User: Which surface of the zinc finger CGNR domain-containing protein does this 69-residue minibinder cover?

Target: MDHDDTAASTRRLLLAAAPGGLCVVQDLLNSASMPVASVPDLLADQATAQAWLDTSLQTWSQQAGRTPPRITLSDDDLVALRELRSRIRGWLTDEGQDRSALTFEAGVALYDGRLAFELRGSGAAVVISLVLLESLLASHTGALSRLKTCMNPACGAAFYDLSRNSTRVWHDMKTCGNPINLRASRARRRTPPEARRAPKIASGERESTPSIE

Starting binder: SKEVEEIMRYMEKMDEAIGEGNNDKFYKALDEFYEAGKKYAKKLGDEELLEYFEQFYEGVKKAMDERNQ

A model of the two together, with the target as the first chain:
């Protein structure tokens, strides 16, 4: 089932999509689990990853004005996508040490007086190509430098900085950086907190949080 | 609680410091946030919360140090 908001990795964090096709890069980064937001890794299994991808490509299609490719993910593709996510995060934060080449193949065609990209391959290869292509396009417009990850290490949400001077370092301290409100909200819920919490796990059942404070 | 309000105030000071480009103010607010957060977590006996404040402090300090290189 790929029609609900849990597959929308950026929207589940209450974040607006980055402009144009850069939204697909942001969506990949936000597919990760994030403990402070109690959201799961959407690339953990094939069904969830497929729903995420279908949702992300729909948003990309609307924002980039292009027909979305049809991509079916295999289990091996999930490994590649998780690696891509890690590589892109390291690149954008300048903290990655993996300097090996990451390449993609695309055609460029002239149709009806317009240049267009044609993505090639299948599965993860197409997604890698799309992410790298949109990153390259955004680097040339200057938009890429505004795609940032939250400085809170428990969050790391990817947001697009709309501030005039590009000065944001948190996506939203009131939501991602406030573990005290999260704990108070859990104490008020009818369902007890989970017993062990090293990594975030899916909390698909709604935790009844009437309000923060 | 007064402790939660104090911690939230230090978070706001960190945000203010970023907007002002004032590194000294940022690091001071970070230290204050961490100390207030640790004190509160210890008062509650909440070891997971204590670990959160420790990881927050270490990660944010590292990220800010790298920005200032």
């Amino acid at each position: 089932m790929d029609h609900d908001d849990t597959a929308a990795s950026t929207r589940r964090l209450l974040l607006a999509a980055a402009p144009g096709g850069l939204c697909v890069v942001q969506d990949l980064l936000n597919s990760a689990s994030m403990p402070v937001a109690s959201v799961p890794d959407l690339l953990a299994d094939q069904a969830t990853a497929q729903a995420w991808l279908d949702t992300s490509l729909q948003t990309w299609s609307q924002q980039a004005g292009r027909t979305p490719p049809r991509i079916t993910l295999s289990d091996d593709d999930l490994v590649a996508l998780r690696e891509l996510r890690s590589r892109i995060r390291g690149w954008l934060t300048d903290e990655g040490q993996d300097r090996s080449a990451l390449t993609f193949e695309a055609g460029v065609a002239l149709y009806d007086g317009r240049l267009a990209f044609e993505l090639r391959g299948s599965g993860a290869a197409v997604v890698i190509s799309l992410v790298l292509l949109e990153s390259l396009l955004a680097s040339h417009t200057g938009a890429l430098s505004r795609l940032k990850t939250c400085m809170n290490p428990a969050c790391g949400a990817a947001f697009y900085d709309l501030s005039r001077n590009s000065t944001r370092v948190w996506h939203d301290m009131k939501t991602c950086g406030n573990p005290i409100n999260l704990r108070a909200s859990r104490a008020r819920r009818r369902t007890p907190p989970e017993a062990r919490r090293a990594p975030k796990i899916a909390s698909g059942e709604r935790e009844s949080t009437p309000s923060i404070e | 609680s007064k402790e939660v309000e104090e911690i939230m105030r230090y978070m706001e000071k960190m945000d203010e410091a970023i907007g002002e480009g004032n590194n000294d103010k940022f690091y001071k607010a970070l230290d204050e946030f961490y100390e207030a957060g640790k004190k509160y977590a210890k008062k509650l006996g909440d070891e997971e919360l204590l670990e959160y404040f420790e990881q927050f402090y270490e990660g944010v300090k590292k990220a800010m140090d790298e920005r200032n290189q």

Model: The three-helix binder lies across target loops bearing Met151, Asn152 and Trp170, and a largely helical stretch from Met173 to Arg186. One edge reaches the target's Glu95 loop. All structures and binding effects described here are inferred by computation, not measured.

User: What happens if binder Phe26 goes to Met and Leu49 to Trp?

Model: Predicted affinity decreases sharply, so the starting sequence remains the working design. Phe26 rests against target Trp170, and Leu49 against target Pro179 and Arg183. The variant has no reliable bound model. Tryptophan may be too bulky here, but the effects of the swaps cannot be separated.

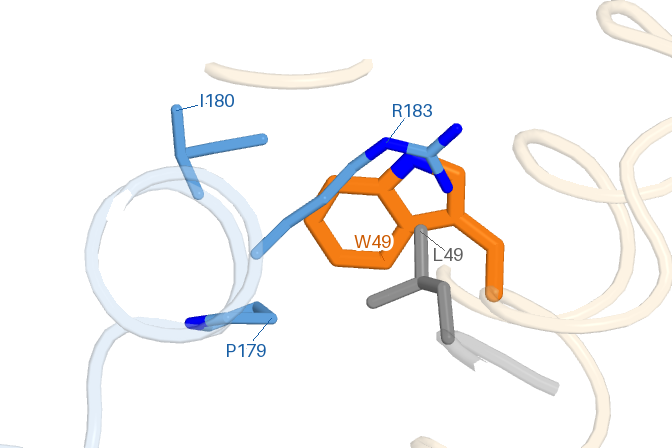
Leu49 to Trp, with the old side chain gray, the new one orange, and target Pro179, Ile180 and Arg183 blue. Only one of the repeated predictions is pictured each time, with dashes for its possible hydrogen bonds; the text follows the consensus of the predictions, so the two can differ.

User: What about Glu66 to Arg?

Model: This swap is expected to help, and it enters the working design. Glu66, on helix 3, puts a negative charge beside target Glu95. Arginine forms a salt bridge with that glutamate and hydrogen bonds to the backbone of target Thr93 and Asp94. Replacing repulsion with attraction probably explains the gain.

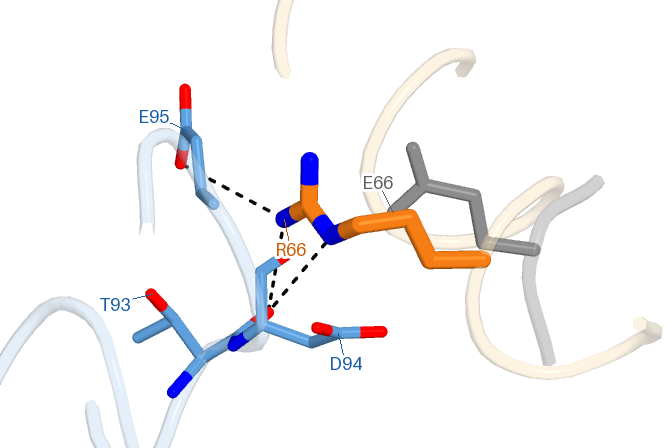
Glu66 to Arg beside target Thr93, Asp94 and Glu95.

User: And Met8 to Ser together with Arg66 to His?

Model: The pair is expected to hurt and is not kept. Met8, on helix 1, lies against target Asn178, which the short serine hardly reaches. Histidine only grazes target Asp94, giving up arginine's salt bridge and backbone hydrogen bonds, and the binder shifts. Either loss could contribute.

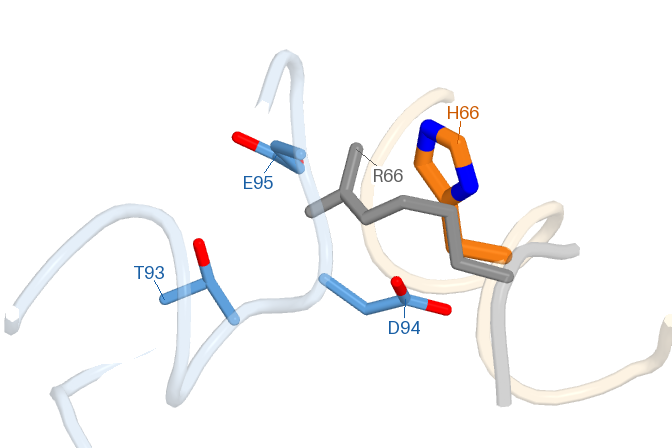
Arg66 to His with target Thr93, Asp94 and Glu95.

User: How does a variant with Phe26 to Leu and Phe56 to Arg fare?

Model: Its predicted affinity decreases greatly, and both phenylalanines stay. In the working design, Phe26 only brushes target Met151, while Phe56 on helix 3 presses against target Asn152 and Trp170. Burying a charge there could be costly, though the variant gives no dependable placement and neither swap is isolated.

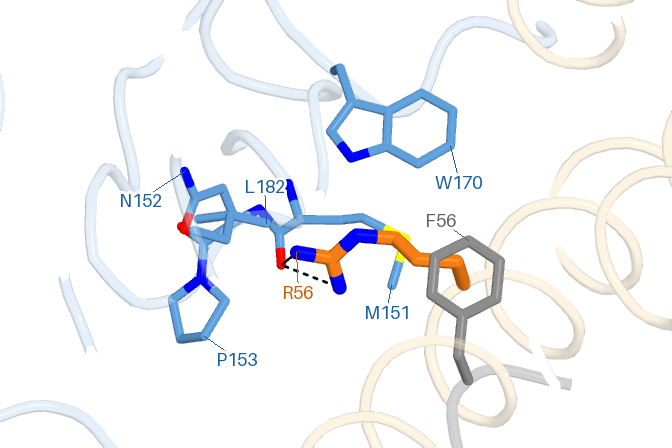
Phe56 to Arg among target Met151, Asn152, Pro153, Trp170 and Leu182.

User: Suppose Ile18 goes to Met and Val60 to Ile?

Model: That is expected to hurt badly, so neither swap is carried forward. Ile18 meets target Thr167 and Val169, and Val60 fits against target Met151 and Trp170. Both replacements are still hydrophobic, yet no convincing complex emerges, suggesting that shape matters at one or both sites.

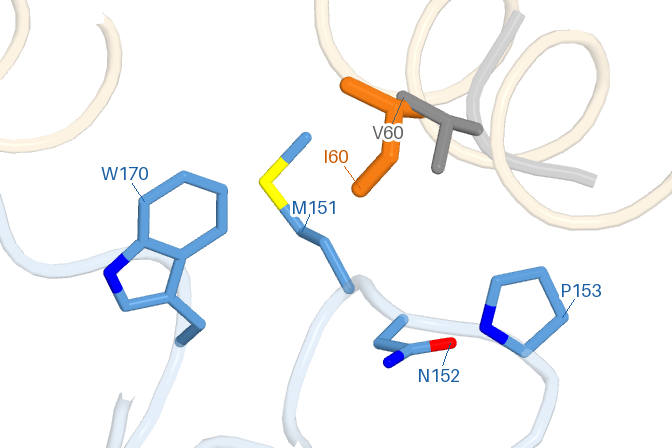
Val60 to Ile near target Met151, Asn152, Pro153 and Trp170.

User: What does Phe33 to Arg do?

Model: Predicted affinity increases greatly, and Arg33 joins Arg66 in the working design. Phe33, on helix 2, has no lasting contact with the target. Arginine hydrogen bonds to the backbone of target Gly177, which phenylalanine's ring cannot do. That new link appears to outweigh the loss of the bond between binder Arg66 and the backbone of target Asp94.

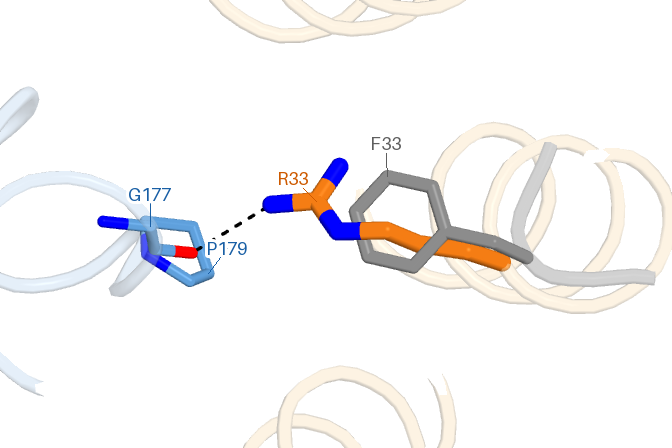
Phe33 to Arg beside target Gly177 and Pro179.

User: What about Glu48 to Arg with Phe56 to Leu?

Model: Together they are expected to hurt severely, and they are set aside. Glu48 forms a salt bridge with target Arg186, so arginine would bring like charges together. Leucine would offer target Asn152 and Trp170 less surface than the Phe56 ring. Both explanations are tentative because this variant cannot be placed reliably.

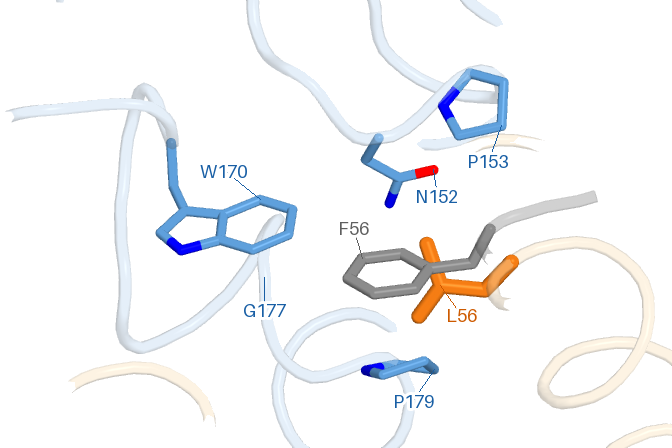
Phe56 to Leu with target Asn152, Pro153, Trp170, Gly177 and Pro179.

User: And Met64 to Asp?

Model: Predicted affinity decreases steeply, so Met64 stays. This helix 3 methionine only skims target Met151, and aspartate has no stable contact. The binder moves: its Gly21 backbone and Asn23 gain hydrogen bonds to target Asn165, while helix 1 loses contacts with target Val169, Met173 and Gly177. Methionine's slight contact hardly explains so large an effect, which may be indirect.

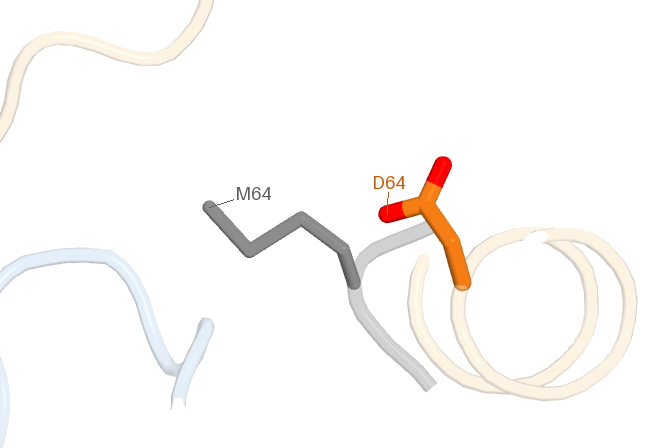
Met64 to Asp, with the earlier binder overlaid on the new pose and no target residue near enough to draw.

User: How about Met11 to Phe plus Gln55 to Asn?

Model: The pair is expected to help, and both enter the working design. Met11, on helix 1, contacts target Trp170 and Met173. Phenylalanine keeps those partners and adds target Cys176 and Gly177. Binder position 55 only brushes target Pro153 with either side chain. The ring's broader coverage is a plausible cause, but neither swap is assessed alone.

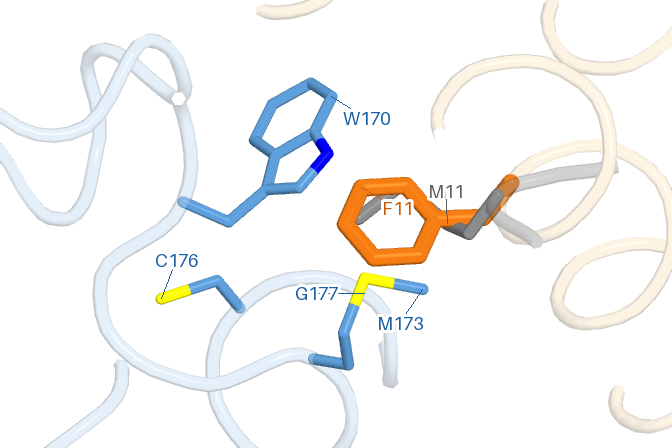
Met11 to Phe among target Trp170, Met173, Cys176 and Gly177.

User: What follows from Val60 to Met?

Model: Predicted affinity decreases markedly, and valine is retained. Methionine keeps valine's contacts with target Met151 and Trp170 and adds Asn152. However, binder Met14 and Asp15 lose their packing against target Trp170, and binder Ile18 leaves target Thr167. Although binder Phe26 and Met64 now settle against target Met151, the longer side chain seems to disturb the seating of helix 1.

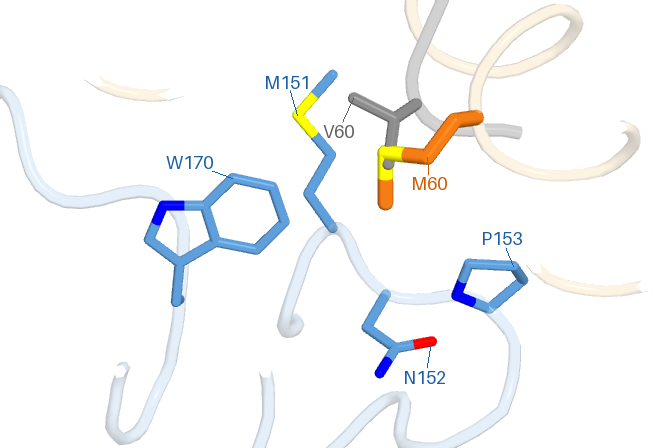
Val60 to Met beside target Met151, Asn152, Pro153 and Trp170.

User: What if Asp15 goes to Leu?

Model: The swap is expected to hurt considerably and is dropped. Asp15, on helix 1, hydrogen bonds to target Trp170 and lies against both it and target Met173. Leucine is similarly branched, but its side chain cannot accept a hydrogen bond. That may be why the variant finds no trustworthy bound arrangement.

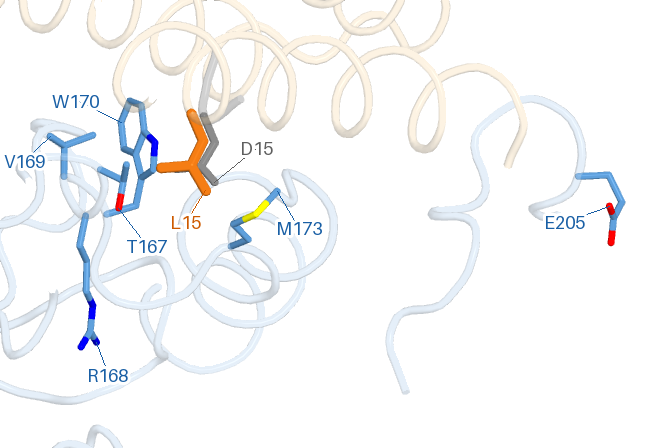
Asp15 to Leu with nearby target residues including Thr167, Val169, Trp170 and Met173.

User: And Phe56 to Ile on its own?

Model: There is a large decrease in predicted affinity, so Phe56 remains. Isoleucine touches target Ala154 in place of Asn152 and Trp170. New contacts from binder Tyr40 to target Pro179 and binder Leu44 to target Arg183 do not compensate. This site seems to need a broad aromatic face, consistent with the paired variants carrying leucine or arginine here.

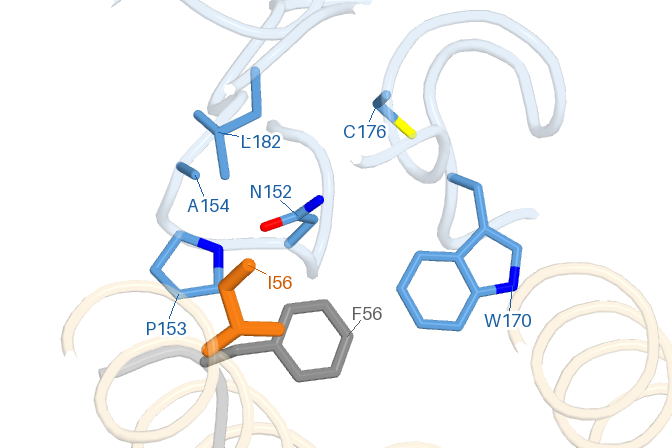
Phe56 to Ile with surrounding target residues including Asn152, Ala154 and Trp170.

User: How does Ile7 to Thr compare?

Model: It is expected to hurt substantially and is not adopted. Ile7, on helix 1, sits against target Pro179, whereas the smaller, polar threonine just grazes target Gly177. Binder Leu49 and Tyr52 pick up Pro179, but binder Met8 loses target Gly177 and Asn178, and binder Phe11 loses target Cys176. Isoleucine probably helps seat its neighbours.

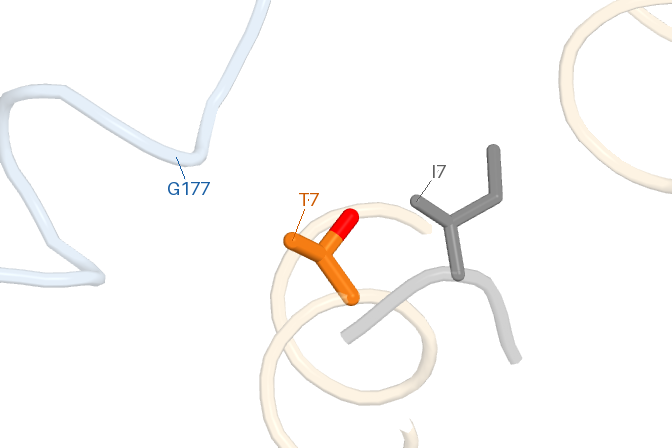
Ile7 to Thr near target Gly177, with the earlier binder overlaid on the new pose.

User: And Ile7 to Ala?

Model: Predicted affinity again decreases sharply, leaving Ile7 in place. Alanine loses target Pro179 and scarcely reaches Gly177. The binder shifts, its Val4 leaving target Ile180 and its Met8 sliding from target Gly177 and Asn178 to Met173 and Lys174. Since alanine is nonpolar, lost bulk is the likelier cause shared by both Ile7 swaps.

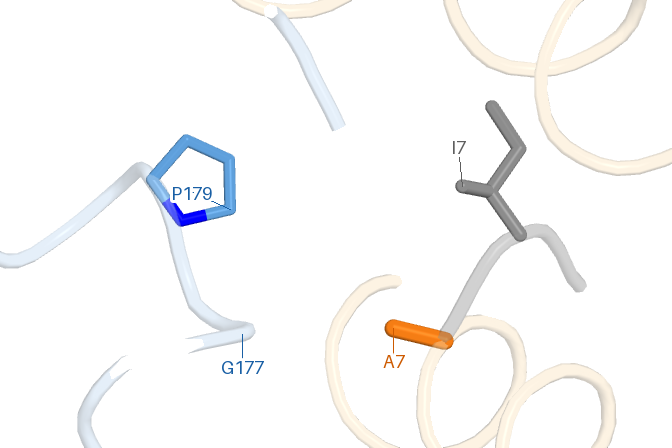
Ile7 to Ala beside target Gly177 and Pro179.

User: What is the effect of Leu44 to Asp?

Model: Predicted affinity is about unchanged, and the working design keeps leucine. Leu44, on helix 2, lightly touches target Arg183. Aspartate forms a salt bridge with it, and binder Tyr40 gains a hydrogen bond and packing there too. The cost of stripping water from these groups may cancel the benefit.

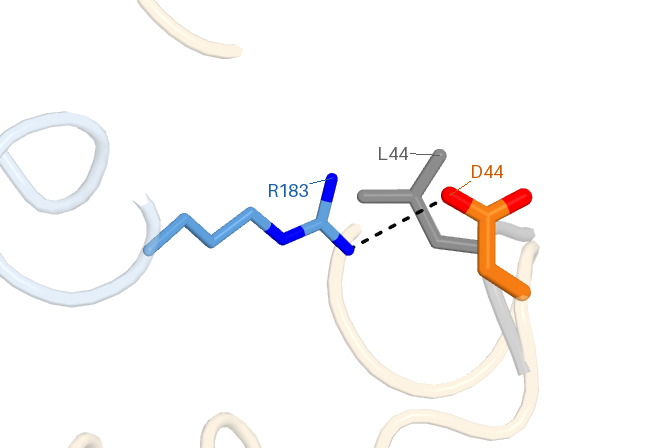
Leu44 to Asp next to target Arg183.

User: What about Met8 to Tyr combined with Arg66 to His?

Model: This is expected to make little difference, so Met8 and Arg66 stay. Tyrosine covers target Gly177 and Asn178 as methionine does. Histidine trades arginine's links to target Thr93 and Glu95 for a hydrogen bond and packing with Asp94. The Glu95 salt bridge therefore seems replaceable in this setting, although the swaps could be offsetting each other.

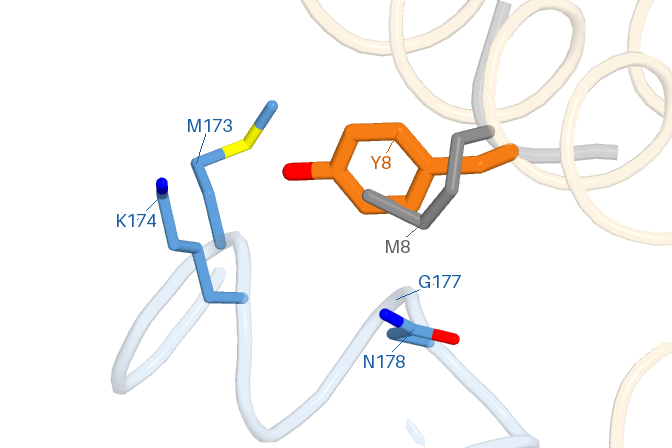
Met8 to Tyr among target Met173, Lys174, Gly177 and Asn178.

User: How does Val60 to Glu fare?

Model: It is expected to hurt greatly, and Val60 is kept. Valine occupies a nonpolar spot against target Met151 and Trp170, and with glutamate no credible complex is modelled. Burying a charge is probably costly, and like isoleucine and methionine, glutamate may simply be too large.

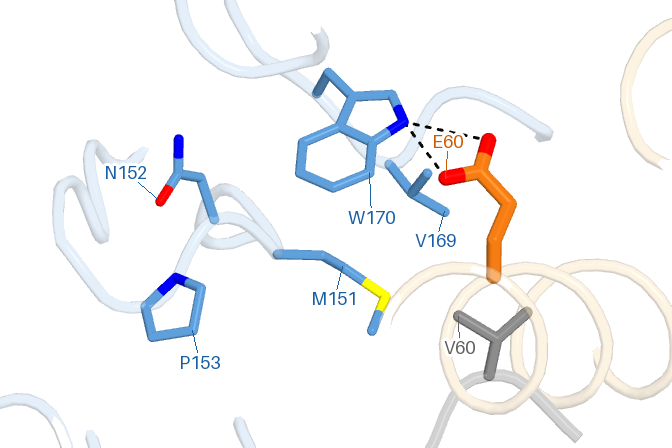
Val60 to Glu near target Met151, Asn152, Pro153, Val169 and Trp170.

User: And Arg67 to Tyr?

Model: Predicted affinity holds roughly level, so the swap is not taken up. Arg67, near the end of helix 3, is close to the similarly charged target Lys148. Tyrosine removes that pairing but makes no persistent contact. The repulsion may be weak here, perhaps screened by water.

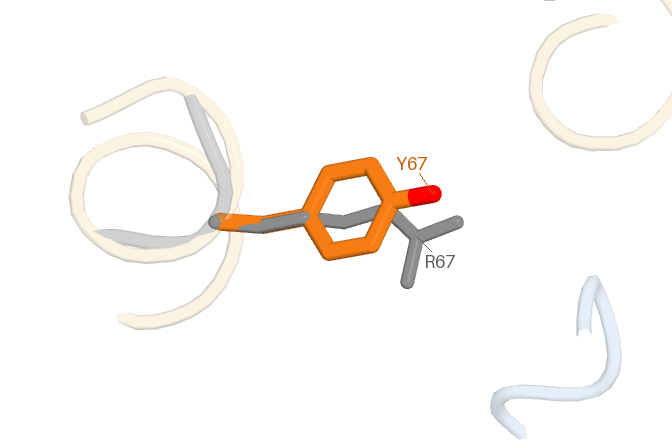
Arg67 to Tyr, with the earlier binder overlaid on the new pose and no target residue close enough to show.

User: Which design comes out best overall?

Model: It is the working design carrying Met11 to Phe, Phe33 to Arg, Gln55 to Asn and Glu66 to Arg, with predicted affinity far above that of the start.

Final binder: SKEVEEIMRYFEKMDEAIGEGNNDKFYKALDERYEAGKKYAKKLGDEELLEYFENFYEGVKKAMDRRNQ

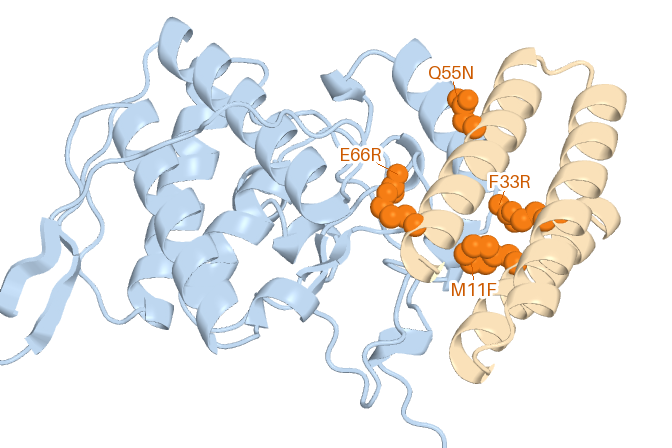
The whole final complex, with the target pale blue, the binder pale orange and the side chains that differ from the start as orange spheres.

User: What does this target want from a binder?

Model: The predictions favor a close fit around target Trp170: an aromatic ring at binder position 56, a compact valine at 60, a hydrogen bond acceptor such as aspartate at 15, and a large hydrophobic residue at 11, where phenylalanine is supported only alongside Asn55. They also favor a full-sized hydrophobic side chain at binder position 7, against target Pro179.

Among polar contacts, they favor binder Arg33 reaching the backbone of target Gly177, and a hydrogen bond donor such as Arg66 facing the target's acidic Asp94 and Glu95. Binder Asp46 and Glu48 complement the target's Arg183 and Arg186 patch, though another salt bridge from position 44 brings no clear predicted gain.

In the binder, the predictions argue against shrinking Ile7, enlarging or charging Val60, removing the Phe56 ring or the Asp15 hydrogen bond, and placing an acidic side chain at 64 or 66. They favor new contacts that leave helix 1 seated on the target.